The most distinctive residue of this site is an arginine: a long, positively charged side chain at the edge of a largely greasy helical surface, within reach of two different loops of the binder. The target is a bacterial DUF86 domain-containing protein, and the chain shown may be only one domain of it. The binder is a nanobody, a single antibody domain that reads its target mainly through three loops, CDR1, CDR2 and CDR3. Residues are numbered sequentially along each chain as shown, not by an antibody scheme.

Target sequence: MQPESKSLLHDVVRSIQSIRTFVHGRTFEQYKEDELLRSAVERKLEIIGEALNLLHKREPEVASALPDHRAAISFRNILIHGYSRVDHAIVWTVVTGRLEPLERAAKALLEAPEP

Starting nanobody sequence: QVQLVESGGGPVEAGGSLRLSCAASGRTSSIDLMAWFRQAPGKEREFLSVLYLRINTTSIADSVKGRFTMSRDPAKITVYLQMNGLKPEDTAVYYCAAVRNVWGVRPSDEEYYDDWGQGTQVTVSS

The two are predicted to dock like this:
């Protein structure tokens, strides 16, 4: 795995960890009512999607090992171009249910030995 | 794979009520959304409601708000559509659908739904 790909995986992991910190102890209703929190979470999801997009372009075999990587890339485009029409319940579903498998796979790739 | 089976349709008089059920089986742990759609004769499929399973929240289309309510069985992957104040215009085949990958989905767009039931007929007589 190339150094640039490791850097992109680190960006994914750090962004997921930031989201976890931001949403810790919050309910969906609190998230829905807090524009600052929503903006911060959406920004981190955009960073994740961009990092995965670059990873997919540079080393598609590495990217293919990450669950939902293409879906996360597509979600970045929706966040950038359609932010006023973003379904907050979809975002909350992603951050509470879909980021952990992605984080786990990214960490496993960073820790894997390469002969 | 996810399999969806609707039940509870049938004939009903105008002003009456029906409760539809949709039971999911198979790899149900992967389901993020379950929704109800309907298709009246000669019309396009219409979004009615969605349940966001992981956050236990529902949304109802404006056209049926106040008459239709979506709910779930807390013990299993079964969702319901309670339909009150039924009108002849509600005559349609009612479909249950599921999304397994929530990223970037618009719940009202049928094209995002991975799995569909066979449908159940509701016929409202005047």
């Amino acid at each position: 795995m190339q150094p640039e790909s490791k850097s992109l995986l680190h960006d994914v992991v750090r962004s997921i960890q930031s989201i976890r910190t931001f949403v810790h102890g919050r309910t969906f209703e609190q998230y829905k009512e807090d524009e600052l929190l929503r903006s911060a979470v959406e920004r981190k999801l955009e960073i994740i999607g961009e990092a995965l997009n670059l990873l997919h372009k540079r080393e598609p075999e590495v990217a293919s090992a990450l669950p939902d990587h293409r879906a996360a890339i597509s979600f970045r485009n929706i966040l950038i171009h359609g932010y006023s029409r973003v379904d907050h319940a979809i975002v909350w579903t992603v951050v509470t249910g879909r980021l952990e498998p992605l984080e786990r796979a990214a960490k496993a790739l960073l820790e894997a030995p390469e002969p | 794979q996810v399999q969806l089976v609707e039940s509870g349709g049938g004939p009903v008089e105008a002003g009456g009520s029906l409760r539809l059920s949709c039971a999911a089986s198979g790899r149900t742990s992967s389901i993020d959304l379950m929704a109800w759609f309907r298709q009246a004769p000669g019309k396009e499929r219409e979004f009615l409601s969605v349940l966001y399973l992981r956050i236990n929240t529902t949304s109802i289309a404006d056209s049926v708000k106040g008459r239709f309510t979506m709910s779930r069985d807390p013990a299993k992957i079964t969702v319901y559509l309670q339909m009150n104040g039924l009108k002849p215009e509600d005559t349609a085949v009612y479909y249950c659908a599921a999304v397994r990958n929530v990223w970037g989905v618009r719940p009202s767009d049928e094209e995002y739904y991975d799995d569909w039931g066979q449908g159940t007929q509701v016929t409202v007589s005047s």

The arginine is target Arg98. In the starting model, binder Asp32 (CDR1) forms a salt bridge with it, and the backbones of binder Ser30 and Arg100 hydrogen-bond to it. Nearby, binder Trp103 (CDR3) lies among target Ala71, Ala72, Phe75, Val94 and Leu99 and hydrogen-bonds to target Asp68. CDR2 covers the other side, where binder Tyr52, Arg54 and Ile55 meet target Phe28, Asp87, Ala89, Ile90, Trp92 and Thr93. Every structure and every outcome below is computed, not measured, so whether any of these nanobodies really binds is unknown. Each round tests one mutation on the current lead, which at first is the starting design.

Round 1 is Pro107→Phe, in CDR3. The proline rests against target Ile90. The mutation is predicted to destabilize the complex, and the current lead stays. In the model, Phe107 no longer packs on Ile90 and only grazes target Asp87, while binder Tyr52 keeps its hydrogen bond to Asp87 but loses its packing there. A likely reason is size: the bulky ring finds no greasy partner of its own and may crowd its neighbors.

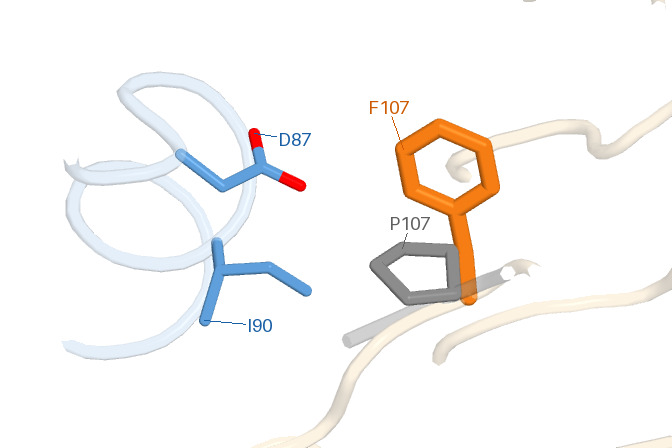
Close-up of Pro107→Phe with target Asp87 and Ile90; the old side chain is gray, the new one orange and the target's residues blue. Here and below, any dashes link polar atoms that lie close in one sampled model; only those that persist from model to model count as bonds in the text.

Round 2 turns to CDR2 with Tyr52→Ile. Tyr52 hydrogen-bonds to target Asp87 and lies against Asp87, Ala89 and Ile90. Replacing it is predicted to destabilize the complex strongly, so the mutation is dropped. Ile52 keeps only the contact with Ala89, and binder Trp103 loses its hydrogen bond to target Asp68. Isoleucine has neither a hydroxyl nor an aromatic ring, which probably accounts for much of the loss.

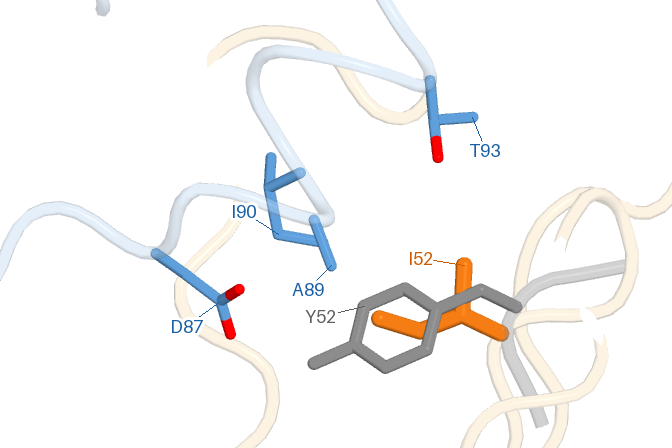
Close-up of Tyr52→Ile with target Asp87, Ala89, Ile90 and Thr93.

Round 3 is Asp32→Asn, in CDR1. This removes the negative charge that pairs with target Arg98 and leaves a side chain of nearly the same size. The predicted stability of the complex is about the same, and the current lead is kept. Yet Asn32 has no steady contact with the target, and the hydrogen bonds from the backbones of Ser30 and Arg100 to Arg98, and from binder Asn101 to target Asp68, disappear too. The contacts do not explain why so much can go at so little predicted cost.

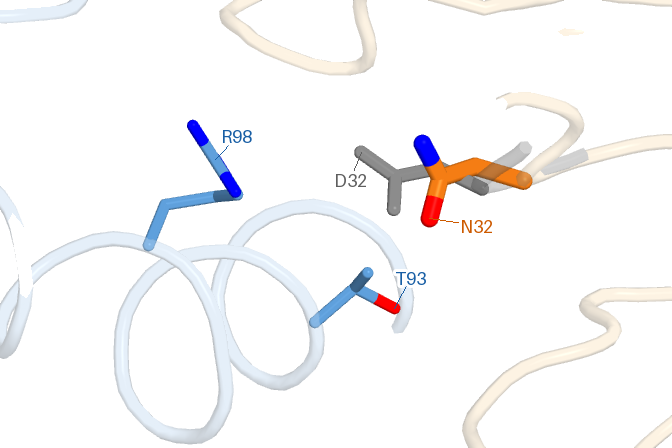
Close-up of Asp32→Asn with target Thr93 and Arg98.

Round 4 returns to the CDR2 tyrosine with Tyr52→Val, again putting the Asp87 hydrogen bond and the packing on Asp87, Ala89 and Ile90 at stake. The complex is once more predicted to be strongly destabilized, and Tyr52 remains. Val52 touches only Ala89. Binder Asn101 switches its hydrogen bond from target Asp68 to Arg98, which evidently does not compensate. As with isoleucine, a small greasy side chain cannot supply the tyrosine's polar group or its broad ring.

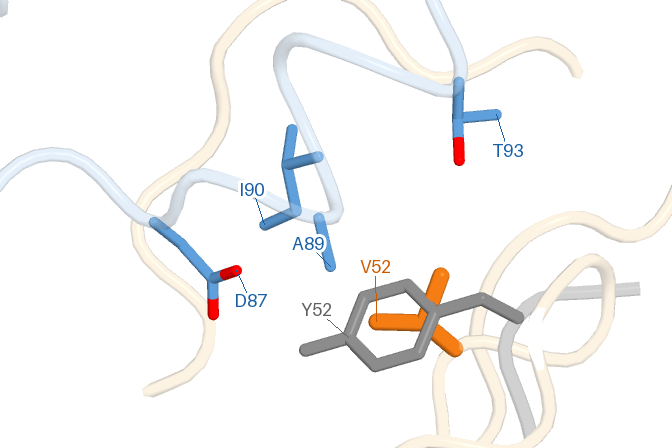
Close-up of Tyr52→Val with target Asp87, Ala89, Ile90 and Thr93.

Round 5 is Trp103→Met, in CDR3. The tryptophan packs on target Asp68, Ala71, Ala72, Phe75, Val94, Arg98 and Leu99, and hydrogen-bonds to Asp68. The prediction is a large destabilization of the complex; Trp103 stays. Met103 still sits against Ala71, Ala72, Phe75 and Val94, but its contacts with Asp68, Arg98 and Leu99 are gone. Methionine is greasy enough for the helices, but it is slimmer and has no N–H to offer, which plausibly explains the result.

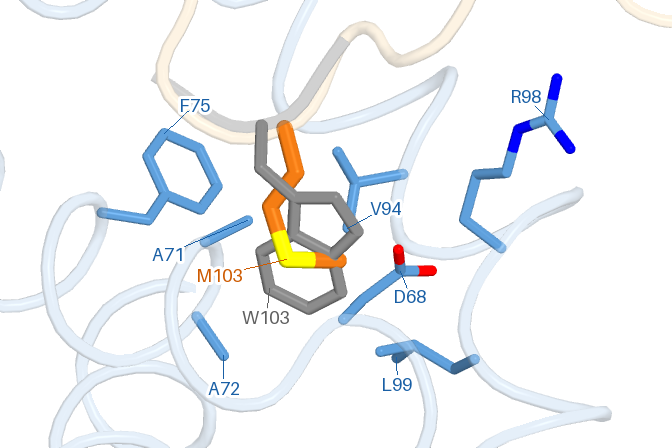
Close-up of Trp103→Met with target Asp68, Ala71, Ala72, Phe75, Val94, Arg98 and Leu99.

Round 6 examines the neighboring CDR3 residue with Gly104→Arg. The glycine, which has no side chain, comes only lightly near target Phe75, Ile78 and Ile90. Adding a long, charged side chain here is predicted to destabilize the complex strongly, and the glycine is retained. Arg104 makes no lasting contact with the target, and binder Asn101 loses its hydrogen bond to Asp68. Probably there is little room for a large side chain, and these greasy neighbors offer a positive charge nothing in return.

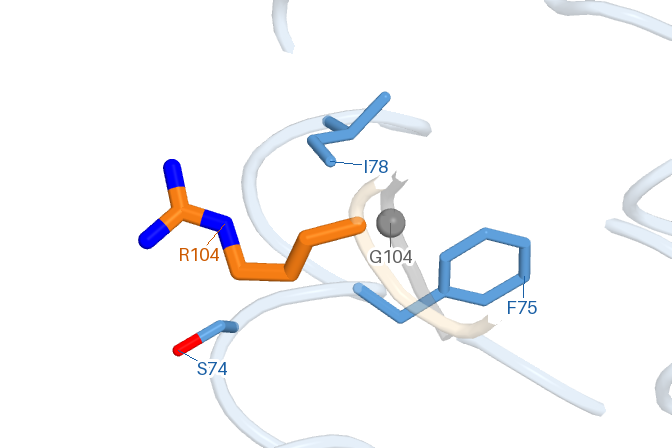
Close-up of Gly104→Arg with target Ser74, Phe75 and Ile78.

Round 7 is Thr57→Gly, in CDR2. Thr57 has a faint contact with target Phe28, and glycine takes the side chain away. The mutation is predicted to destabilize the complex, so threonine stays in the current lead. Gly57 does not reach the target, and a new contact between binder Asp32 and target Thr93 does not make up for it. The likely reason is the lost side chain beside Phe28, perhaps together with the extra flexibility that glycine gives a loop.

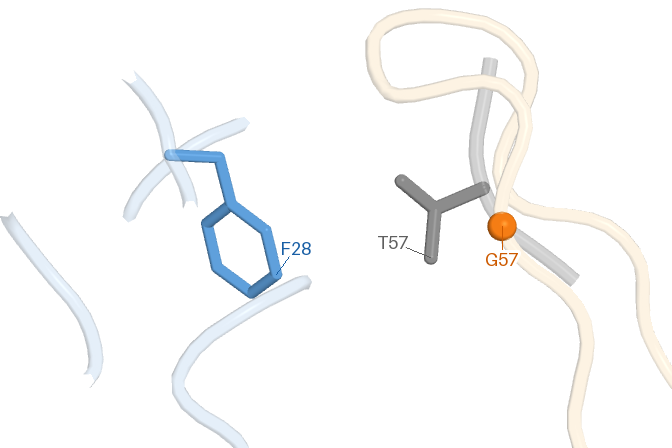
Close-up of Thr57→Gly with target Phe28.

Round 8 goes back to the CDR3 tryptophan with Trp103→Ser, exchanging the large ring and its Asp68 hydrogen bond for a tiny polar group. The complex is predicted to be strongly destabilized, and the mutation is not kept. The modelled placement of this variant is too uncertain for its contacts to be read. Serine can fill very little of the space between the target's helices and the loop, a reason that agrees with the methionine result.

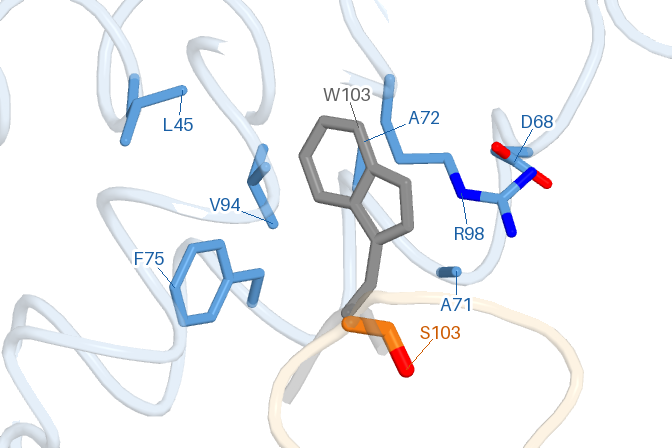
Close-up of Trp103→Ser, with the variant laid onto the earlier design's pose, and target Leu45, Asp68, Ala71, Ala72, Phe75, Val94 and Arg98.

Round 9 is Val102→Ile, in CDR3. Valine packs on target Ile90 and Thr93, and isoleucine is the same kind of side chain with one more carbon. It is predicted to destabilize the complex, leaving Val102 in place. Ile102 touches the same two residues, so the contacts do not show what goes wrong; slight crowding is possible.

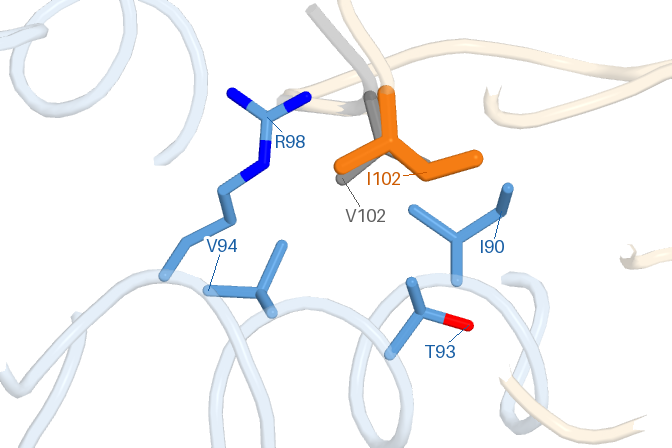
Close-up of Val102→Ile with target Ile90, Thr93, Val94 and Arg98.

Round 10 keeps to that position with Val102→Pro, trading the valine and its contacts with Ile90 and Thr93 for a compact ring that ties back to the backbone. This mutation is predicted to stabilize the complex, and it becomes part of the current lead. Pro102 packs on target Thr93, Val94 and Arg98, while binder Val105 takes up contact with Ile90 and binder Arg106 with target Arg85. The Ser30 backbone hydrogen bond to Arg98 is lost. Proline's stiffness may help hold the loop in a suitable shape, something isoleucine could not do.

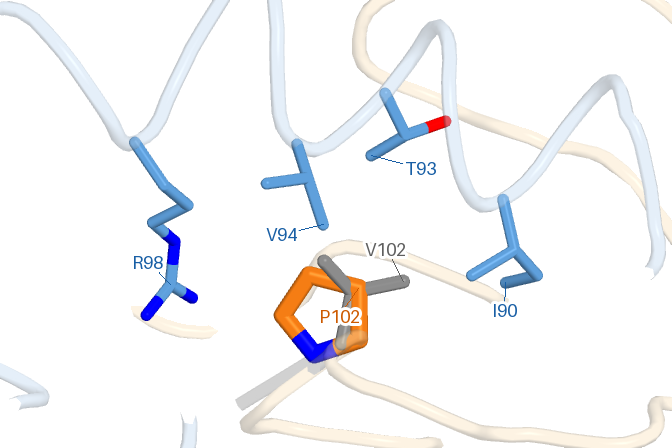
Close-up of Val102→Pro with target Ile90, Thr93, Val94 and Arg98.

Round 11 is Pro107→Ile, made on the lead that now carries Pro102. Here Pro107 packs on target Asp87. The mutation is predicted to destabilize the complex and is set aside. Ile107 moves to target Ile90, where binder Tyr112 joins it, but binder Leu33 and Val105 lose their contacts with Ile90, and Thr57 loses Phe28. A greasy match at one residue seems to come at the expense of its neighbors.

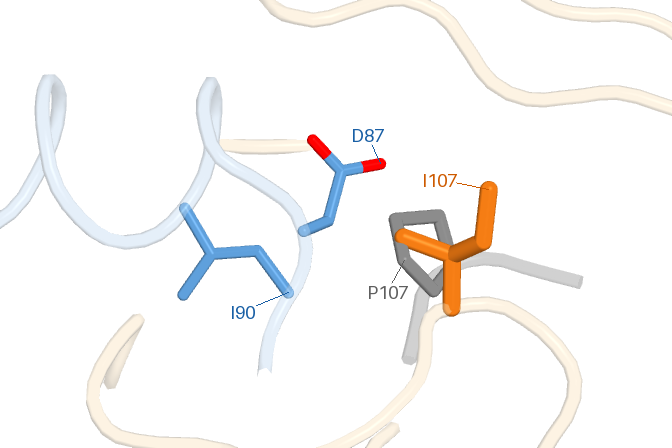
Close-up of Pro107→Ile with target Asp87 and Ile90.

Round 12 is Arg100→Gln, in CDR3. Arg100 meets target Arg98 through a backbone hydrogen bond, not through its side chain. The mutation leaves the predicted stability about where it was, and arginine is kept. Gln100 makes the same backbone hydrogen bond, though binder Arg106 loses its contact with Arg85. Because the side chain does not engage the target, its charge probably matters little.

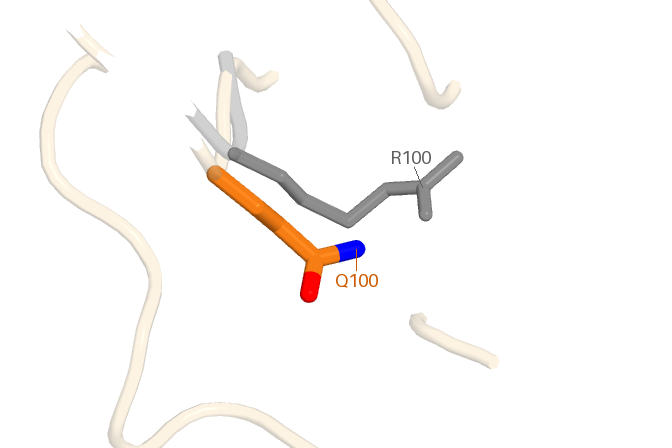
Close-up of Arg100→Gln; no target residue is close enough to be drawn.

Round 13 is Thr57→His, in CDR2, where the threonine of the current lead packs on target Phe28. Histidine is larger and aromatic. It is predicted to stabilize the complex, and His57 joins Pro102 in the lead. His57 also packs on Phe28, and binder Pro107 gains contact with Ile90. A flat ring probably covers the phenylalanine better than threonine does, in keeping with the poor showing of glycine.

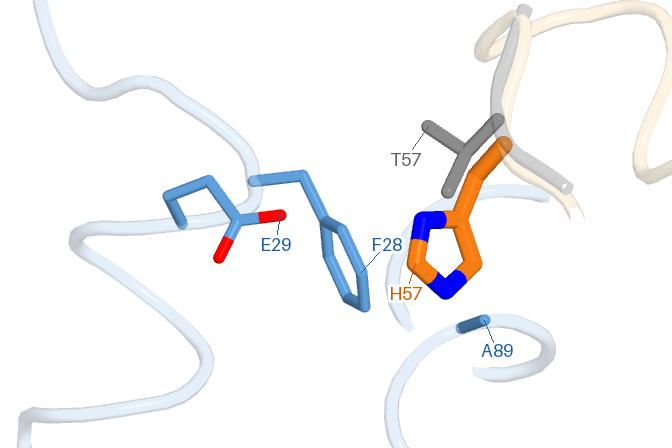
Close-up of Thr57→His with target Phe28, Glu29 and Ala89.

Round 14 is Asp32→Glu, in CDR1. Asp32 packs on target Thr93 and forms the salt bridge with Arg98; glutamate has the same charge on a side chain one carbon longer. This too is predicted to stabilize the complex, and Glu32 is carried forward. The salt bridge persists, while the contact with Thr93, the Arg100 backbone hydrogen bond to Arg98 and the packing of Pro107 on Ile90 all vanish. The extra reach may suit Arg98, but the contact changes alone do not explain the gain.

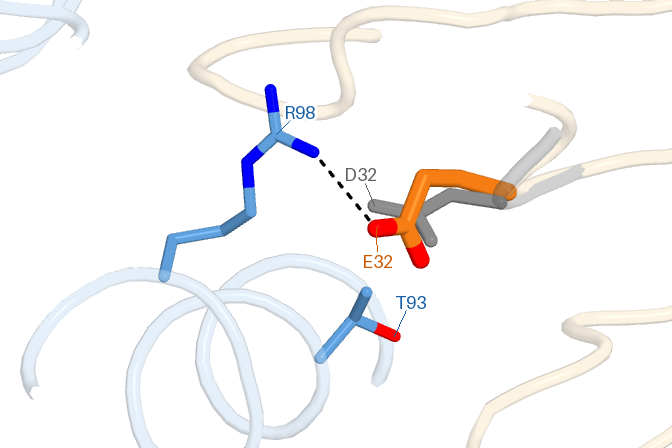
Close-up of Asp32→Glu with target Thr93 and Arg98.

Round 15 is Arg54→Asn, in CDR2. Arg54 packs on target Thr93, Thr96 and Gly97, although its positive charge lies close to that of Arg98. Shortening it and removing the charge is predicted to destabilize the complex, so Arg54 stays. Asn54 has no steady contact with the target, even though the Arg100 backbone hydrogen bond to Arg98 returns. The arginine's length probably matters more here than relief from the nearby like charge.

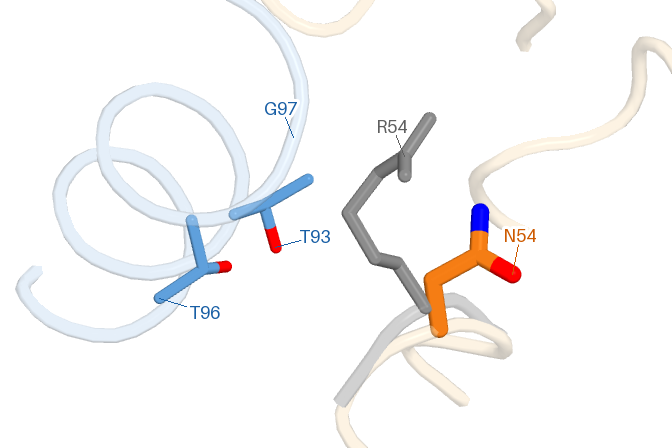
Close-up of Arg54→Asn with target Thr93, Thr96 and Gly97.

The best design is therefore the lead from round 14, which combines Val102→Pro, Thr57→His and Asp32→Glu. Compared with the starting nanobody, these mutations together are predicted to stabilize the complex strongly.

Final nanobody sequence: QVQLVESGGGPVEAGGSLRLSCAASGRTSSIELMAWFRQAPGKEREFLSVLYLRINHTSIADSVKGRFTMSRDPAKITVYLQMNGLKPEDTAVYYCAAVRNPWGVRPSDEEYYDDWGQGTQVTVSS

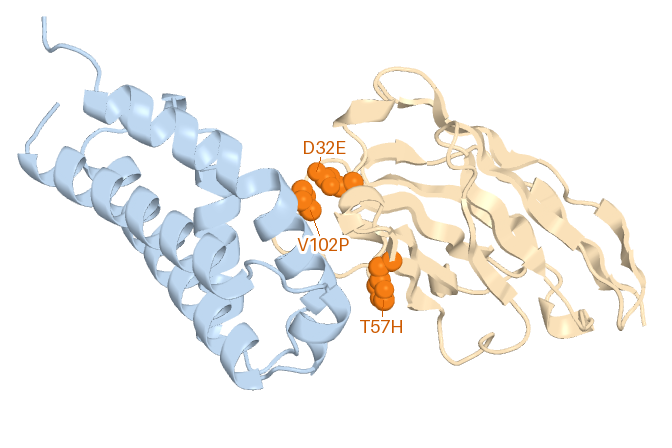
The whole final complex, with the target in pale blue, the binder in pale orange and the side chains that differ from the start as orange spheres.

What the predictions favor at this target is, first, a large aromatic side chain at binder position 103, set among target Ala71, Ala72, Phe75, Val94 and Leu99 and able to hydrogen-bond to Asp68. Neither a flexible greasy chain nor a small polar one replaces it. Second is a tyrosine at position 52, which joins a hydrogen bond to Asp87 with packing on Ala89 and Ile90; small aliphatic residues fail there.

Around these two, position 57 favors an aromatic histidine against Phe28 over threonine, and threonine over glycine. Position 54 favors a long side chain that reaches Thr93, Thr96 and Gly97. Opposite Arg98, a glutamate at position 32 is preferred to aspartate, but the lesson is qualified: the neutral asparagine, tested in the starting design, costs almost nothing, so the salt bridge alone cannot be called essential.

In CDR3, proline is favored at both 102 and 107, where the bulkier or more flexible replacements tried do worse. Position 104 is best left as glycine, since a large charged side chain there is strongly disfavored. Position 100 tolerates a change from arginine to glutamine, as its link to the target runs through the backbone.